Client: The target is the bacterial quinol monooxygenase YgiN: MKTMNNTIHIVVELVAQEGKFDEMKDIFSELASATREEKGVISYSFIEDENRKNTLLSVEEWQDEESEKKHWDTPHLKSALKKANEVFASEPIVHKGKKII

The starting minibinder is: ESIAERVLRLLERIEYKSEKIRGRARKTREEVKRLFEENGEDGRTKFKVFLIVLRLKRFAKGSEEEVAKLFNRIFDILLDEN

This is the structural model for those sequences.
């Protein structure tokens, strides 16, 4: 079977400016709460990187590409980015893939 | 006027007004134009454009207020709910 389902996996690296990490965590905690209400989200979490200061990693699983595509048009994502653009030290880095194992 | 046309016009103004980042702004405008031409104006594409413009903004640190306002206008266009 080539794929059992079309789940989409995303990891985003988010790095905050010095002194703004708590603010970034608040913004993305609110985003996560709203995102978990979306149809098609399987899991949506942020973890603190153990080794890099001021760094969050999102760990996301979506039912299919359609669900993940719709996420990028949601008002809660746009609102979070509007708040966070003054908080980022560098542009977020996005990794997207399909589960193979 | 499309979102792409509005964003590209503002990037052109940044290119013209900011000697400090002019070369990077031109490259950014060309990349953004290609992204919109290839993918249209859906949310995923707007997010990619947001990231690329945010990268450009980092090089504009310390730029005059007018340049900073142009970046804010681009973000407003990309992140507007309507």
């Amino acid at each position: 079977m080539k794929t059992m389902n079309n789940t989409i996996h995303i990891v985003v690296e988010l790095v905050a400016q010095e002194g703004k990490f708590d603010e970034m965590k608040d913004i993305f905690s609110e985003l996560a709460s709203a995102t978990r209400e979306e149809k098609g989200v399987i899991s949506y979490s942020f973890i603190e990187d153990e080794n890099r200061k001021n760094t969050l990693l999102s760990v996301e699983e979506w039912q299919d590409e359609e669900s993940e595509k719709k996420h990028w048009d949601t008002p809660h994502l746009k609102s979070a980015l509007k708040k966070a653009n003054e908080v980022f030290a560098s542009e977020p880095i996005v990794h997207k893939g399909k589960k193979i194992i | 006027e499309s979102i792409a046309e509005r964003v590209l016009r503002l990037l052109e103004r940044i290119e013209y007004k900011s000697e400090k980042i002019r070369g990077r702004a031109r490259k950014t405008r060309e990349e953004v134009k290609r992204l919109f031409e290839e993918n249209g104006e859906d949310g995923r594409t707007k997010f990619k454009v947001f990231l690329i413009v945010l990268r450009l903004k980092r090089f504009a640190k310390g730029s005059e207020e007018e340049v900073a306002k142009l970046f804010n206008r681009i973000f407003d266009i990309l992140l507007d709910e309507n």

Consultant: All structures and binding changes here are computed and scored by a prediction model, not measured in a lab.

Client: How does the binder fare with p.Asp42Tyr + p.Leu54Ile? Its loop residue Asp42 forms a salt bridge with target Lys69, and Leu54, in helix 3, rests against target Phe88 and Glu91.

Consultant: The variant is inferior by the score, so the starting design remains the incumbent. Tyr42 meets target Lys69 without pairing charges, and Ile54 trades target Phe88 for Asn85. Isoleucine's earlier branching may fit less well, though either edit could be responsible.

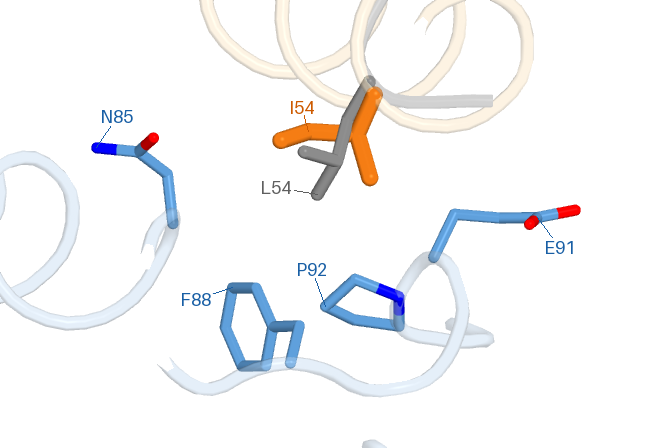
Binder edit p.Leu54Ile, with the old side chain gray, the new one orange, and target Asn85, Phe88, Glu91 and Pro92 blue. Dashes in these pictures mark polar contacts in a single prediction; some don't hold up in repeat predictions, and the text doesn't count them.

Client: What about p.Asp42Thr + p.Leu54Lys, replacing that same salt bridge and leucine contact?

Consultant: It is far inferior by the score. The binder cannot be placed reliably, so its contacts are unknown. A charge beside target Phe88 may be costly.

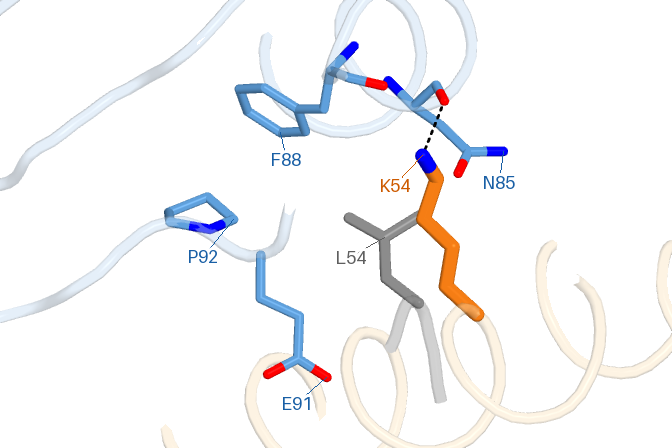
Binder edit p.Leu54Lys, with target Asn85, Phe88, Glu91 and Pro92.

Client: And p.Lys57His + p.Asp76Leu? Lys57, in helix 3, pairs with target Glu86, while Asp76, in helix 4, has no steady partner.

Consultant: This scores as far inferior. Neither new residue holds a target contact, although binder Glu81 gains a salt bridge to target Lys82. Histidine, shorter and mostly neutral, probably cannot replace lysine's charge pair.

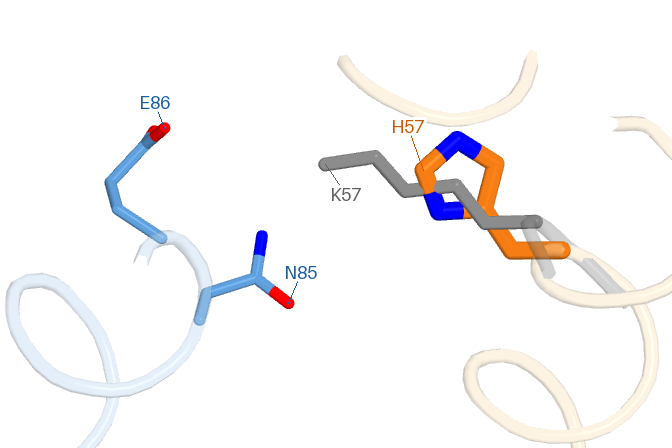
Binder edit p.Lys57His, with target Asn85 and Glu86.

Client: In helix 3, Gly43 makes a backbone hydrogen bond to target Asp73, and Phe47 nestles against target Trp72, Leu81 and Val94. What does p.Gly43Trp + p.Phe47Trp do?

Consultant: The result is far inferior by the score, and no dependable arrangement of the complex emerges. Two bulky rings may crowd a place where the helix lies close to the target.

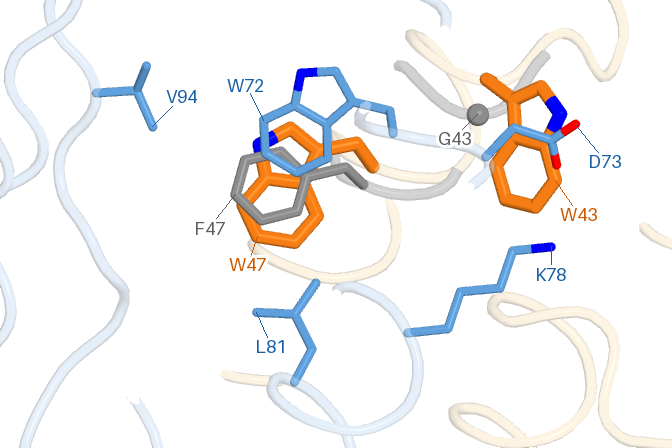
Binder edits p.Gly43Trp + p.Phe47Trp, with target Trp72, Asp73, Leu81 and Val94.

Client: How about p.Phe47Met + p.Leu79Phe? Phe47 covers that same hydrophobic patch, and Leu79, in helix 4, touches target Lys78, Leu81 and Lys82.

Consultant: By the score, it is inferior. Met47 keeps only target Trp72, which binder Arg44 stops touching. Phe79 retains leucine's partners, adding target Trp72 and a backbone hydrogen bond to Lys78. Losing the ring at 47 plausibly outweighs those gains, but the edits are not separated.

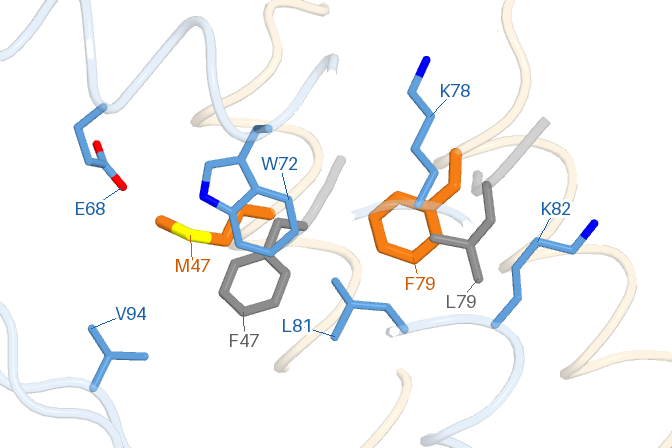
Binder edits p.Phe47Met + p.Leu79Phe, with target Trp72, Lys78, Leu81, Lys82 and Val94.

Client: What of p.Leu51Val + p.Leu79Tyr? Leu51, in helix 3, sits against target Pro92, and Leu79 against target Lys78, Leu81 and Lys82.

Consultant: This variant is superior by the score, and both edits enter the incumbent. Val51 touches target Glu91, and Tyr79 lies along target Lys78 and Leu81. Binder Phe47 now reaches target Pro92 and binder Arg55 pairs with target Glu91, while binder Asp42 loses its salt bridge. The smaller valine may let Phe47 settle in, and tyrosine may suit a partly exposed hydrophobic edge.

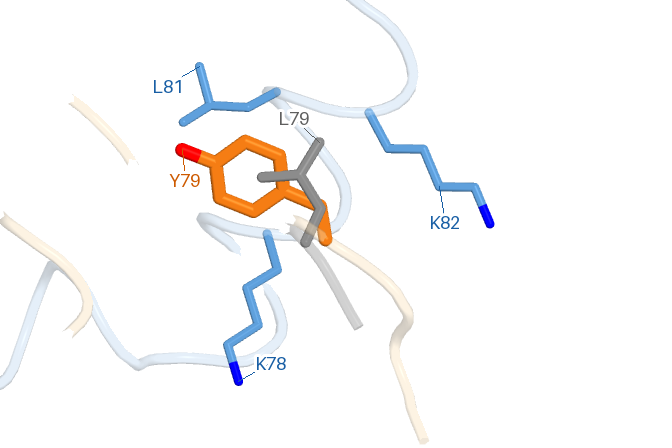
Binder edit p.Leu79Tyr, with target Lys78, Leu81 and Lys82.

Client: And p.Arg58Ile + p.Asn72Asp? Arg58, in helix 3, touches target Ser90 and pairs with Glu91; binder Asn72, in helix 4, grazes target Asn85.

Consultant: It scores as superior, so both edits are carried forward. Ile58 keeps target Ser90, while Asp72 sits near the like charge of target Glu86. Target Glu91 loses its salt bridges to binder positions 55 and 58, but binder Lys57 now holds a hydrogen bond to target Asn85 and a salt bridge to Glu86. A better seated Lys57 may help, since the edited residues' own contacts do not explain the gain.

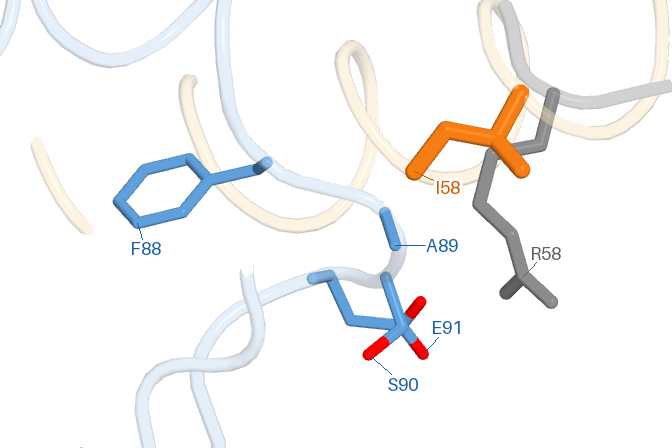
Binder edit p.Arg58Ile, with target Phe88, Ala89, Ser90 and Glu91.

Client: What happens with p.Ser18Ala + p.Arg44Glu? Ser18 is a loop residue without a steady partner. Arg44, in helix 3, pairs with target Glu65 and Glu68, hydrogen-bonds to Glu65's backbone, and lies against Lys69 and Trp72, near Lys96.

Consultant: The score puts it far inferior to the incumbent. Glu44 keeps target Trp72 and pairs with Lys96, but the other links vanish, and binder Phe47 and Phe75 lose target Pro92 and Asn85, respectively. Reversing the charge beside two target glutamates is the likely cause.

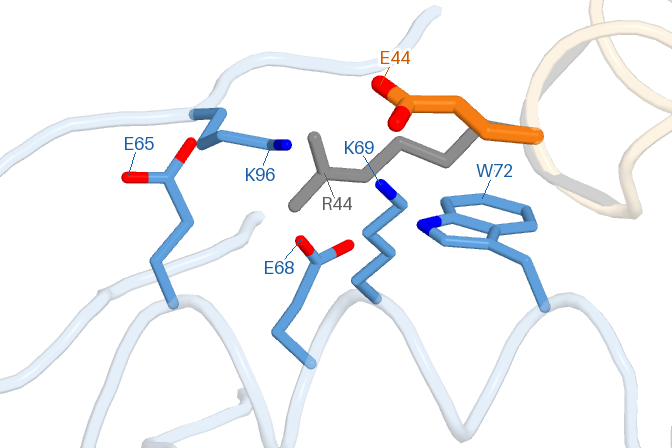
Binder edit p.Arg44Glu, with target Glu65, Glu68, Lys69, Trp72 and Lys96.

Client: And p.Arg13Glu + p.Glu81Asn? Neither Arg13, in helix 1, nor the loop residue Glu81 steadily contacts the target in the incumbent.

Consultant: It is about level by the score, and the incumbent stays. Glu13 finds no partner, and Asn81 only brushes target Pro75, Lys78 and Ser79. Both positions seem peripheral.

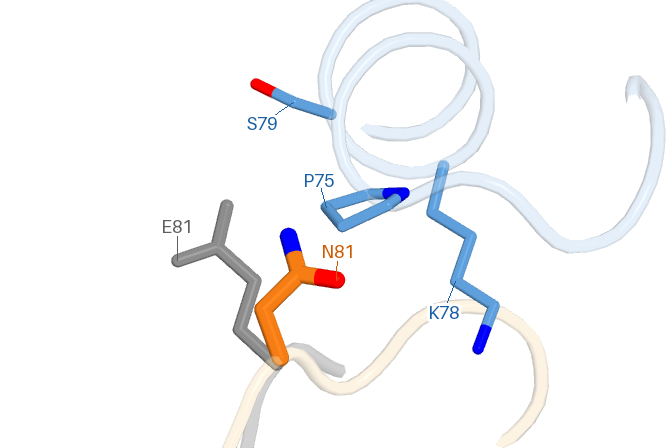
Binder edit p.Glu81Asn, with target Pro75, Lys78 and Ser79.

Client: Gly43's backbone bonds to target Asp73, and Tyr79 leans on target Lys78 and Leu81. How does p.Gly43Asn + p.Tyr79Gln compare?

Consultant: It is far inferior by the score. Asn43 hydrogen-bonds to target Asp73 and Trp72's backbone, while Gln79 bonds to target Leu81's backbone and touches Lys82. However, binder Arg44 loses its bond to target Glu65's backbone, and binder Phe47 loses target Val94. The new polar links probably cannot repay the disturbed packing.

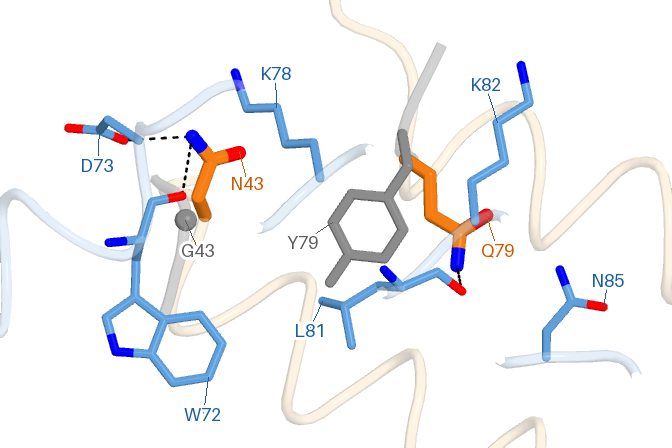
Binder edits p.Gly43Asn + p.Tyr79Gln, with target Trp72, Asp73, Lys78, Leu81 and Lys82.

Client: What about p.Arg44Asp + p.Phe47Ile? Arg44 holds target Glu65 and Glu68, and Phe47 spans target Trp72, Leu81, Pro92 and Val94.

Consultant: That pair scores as far inferior. Only target Trp72 remains for either residue, and Asp44 scarcely reaches it. Binder Gly43 also loses its hydrogen bond. Aspartate is probably repelled by the glutamates, and isoleucine seems unable to cover what the ring does.

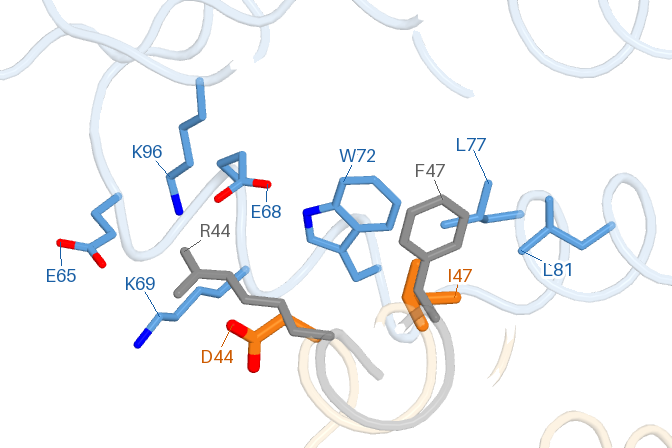
Binder edits p.Arg44Asp + p.Phe47Ile, with target Glu65, Glu68, Trp72 and Leu81.

Client: And p.Asp42Leu + p.Phe75Tyr? Asp42 now just skims target Lys69 and Asp73, while Phe75, in helix 4, rests on target Asn85.

Consultant: By the score, this is inferior. Leu42 has no steady contact, Tyr75 keeps target Asn85, and binder Arg44 loses its bond to target Glu65's backbone. Aspartate often caps the start of a helix, so it might help position Arg44, but the contacts leave the cause open.

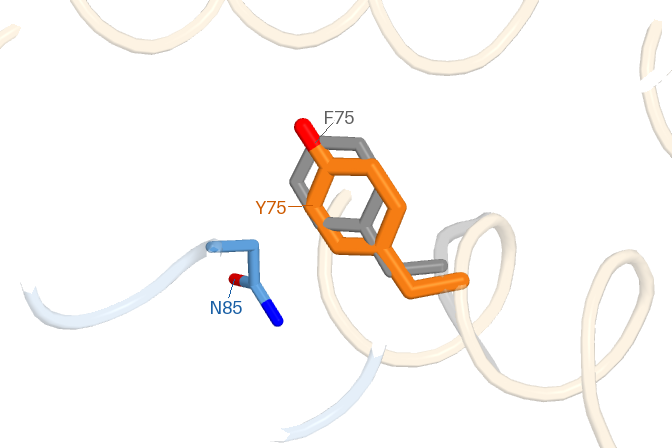
Binder edit p.Phe75Tyr, with target Asn85.

Client: What does p.Phe50Val + p.Phe75Tyr give? Phe50, in helix 3, lies across target Leu81, Asn85 and Phe88, sharing Asn85 with binder Phe75.

Consultant: A variant far inferior by the score. Val50 hardly reaches target Leu81, Tyr75 shifts to target Lys78 and Lys82, and binder Phe47 loses target Pro92. The previous variant also carries Tyr75 and falls less, which suggests, without isolating it, that the missing ring at 50 matters.

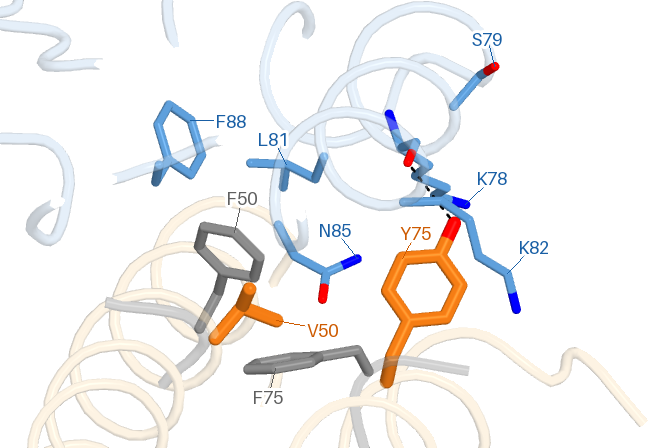
Binder edits p.Phe50Val + p.Phe75Tyr, with target Lys78, Leu81, Lys82, Asn85 and Phe88.

Client: How about p.Lys57Trp + p.Glu81Ser? Lys57 bonds with target Asn85 and Glu86, and binder Glu81 has no steady partner.

Consultant: It scores as far inferior. Trp57 merely grazes those two target residues, and Ser81 stays unengaged. As with histidine, losing lysine's flexible reach and positive charge is the likely cost.

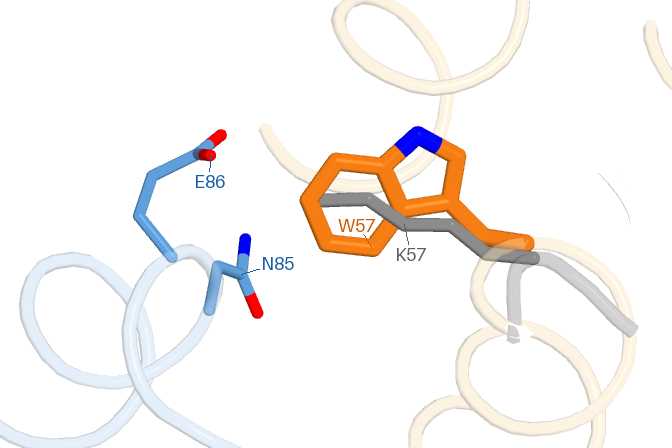
Binder edit p.Lys57Trp, with target Asn85 and Glu86.

Client: And p.Arg55Ala + p.Tyr79Phe? Arg55, in helix 3, touches target Glu91, and Tyr79 touches target Lys78 and Leu81.

Consultant: This one is inferior by the score. Both positions keep their partners and Phe79 adds target Lys82, but binder Phe47 slips off target Pro92. Either arginine's charge or tyrosine's hydroxyl could matter; the contacts do not say which.

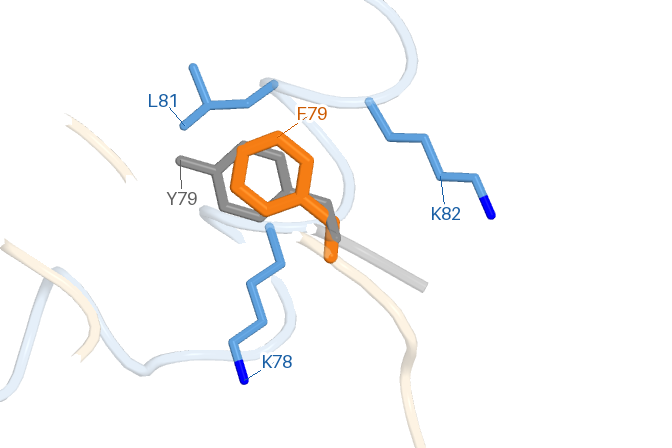
Binder edit p.Tyr79Phe, with target Lys78, Leu81 and Lys82.

Client: With Arg55 against target Glu91 and Phe75 against target Asn85, what comes of p.Arg55Tyr + p.Phe75Thr?

Consultant: It is far inferior by the score, with a placement too uncertain to read contacts from. Removing a positive charge near target Glu91 could hurt, as could replacing a broad ring with threonine, which is also less suited to helices.

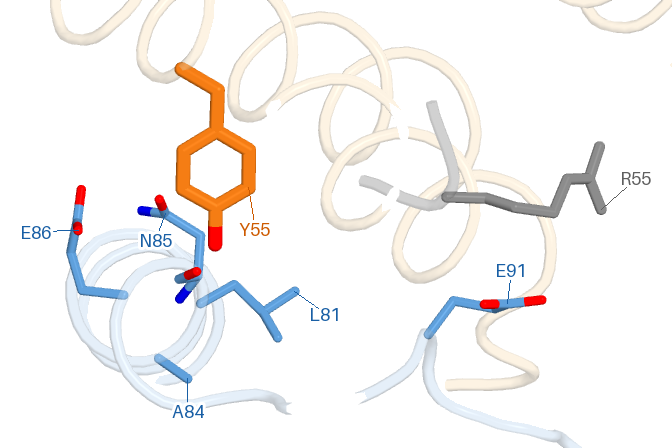
Binder edit p.Arg55Tyr, overlaid on the incumbent's pose, with target Leu81, Ala84, Asn85, Glu86 and Glu91.

Client: Which design comes out best overall?

Consultant: The one carrying p.Leu51Val + p.Arg58Ile + p.Asn72Asp + p.Leu79Tyr. It is far superior to the start by the score, and its interface is confidently predicted.

Its sequence is: ESIAERVLRLLERIEYKSEKIRGRARKTREEVKRLFEENGEDGRTKFKVFVIVLRLKIFAKGSEEEVAKLFDRIFDILYDEN

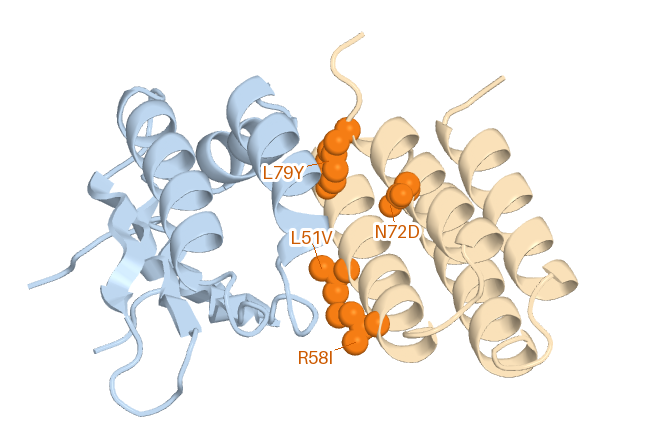
The whole final complex, with the target pale blue, the binder pale orange, and side chains that differ from the start as orange spheres.

Client: So what does this target want from a binder?

Consultant: The predictions favor a helix 3 with an aromatic center and positive charges on either side. Binder Phe47 and Phe50 cover the target patch of Trp72, Leu81, Phe88, Pro92 and Val94, with binder Leu54 alongside. At one end, binder Arg44 engages target Glu65 and Glu68, while the tiny Gly43 offers its backbone to target Asp73. At the other, binder Lys57 engages target Asn85 and Glu86. From helix 4, the favored side chains are rings: Phe75 against target Asn85, and Tyr79 against target Lys78 and Leu81. Compact hydrophobic residues suit binder positions 51 and 58, and the best design retains Asp42 and Arg55.

Because the edits come in pairs, each single preference is an inference. Still, for predicted binding, avoid acids at binder position 44, larger residues at 43, loss of the rings at 47 and 50, a lysine at 54, and loss of the positive charge at 57. Extra hydrogen bonds at the edges do not appear to make up for disturbing the aromatic center.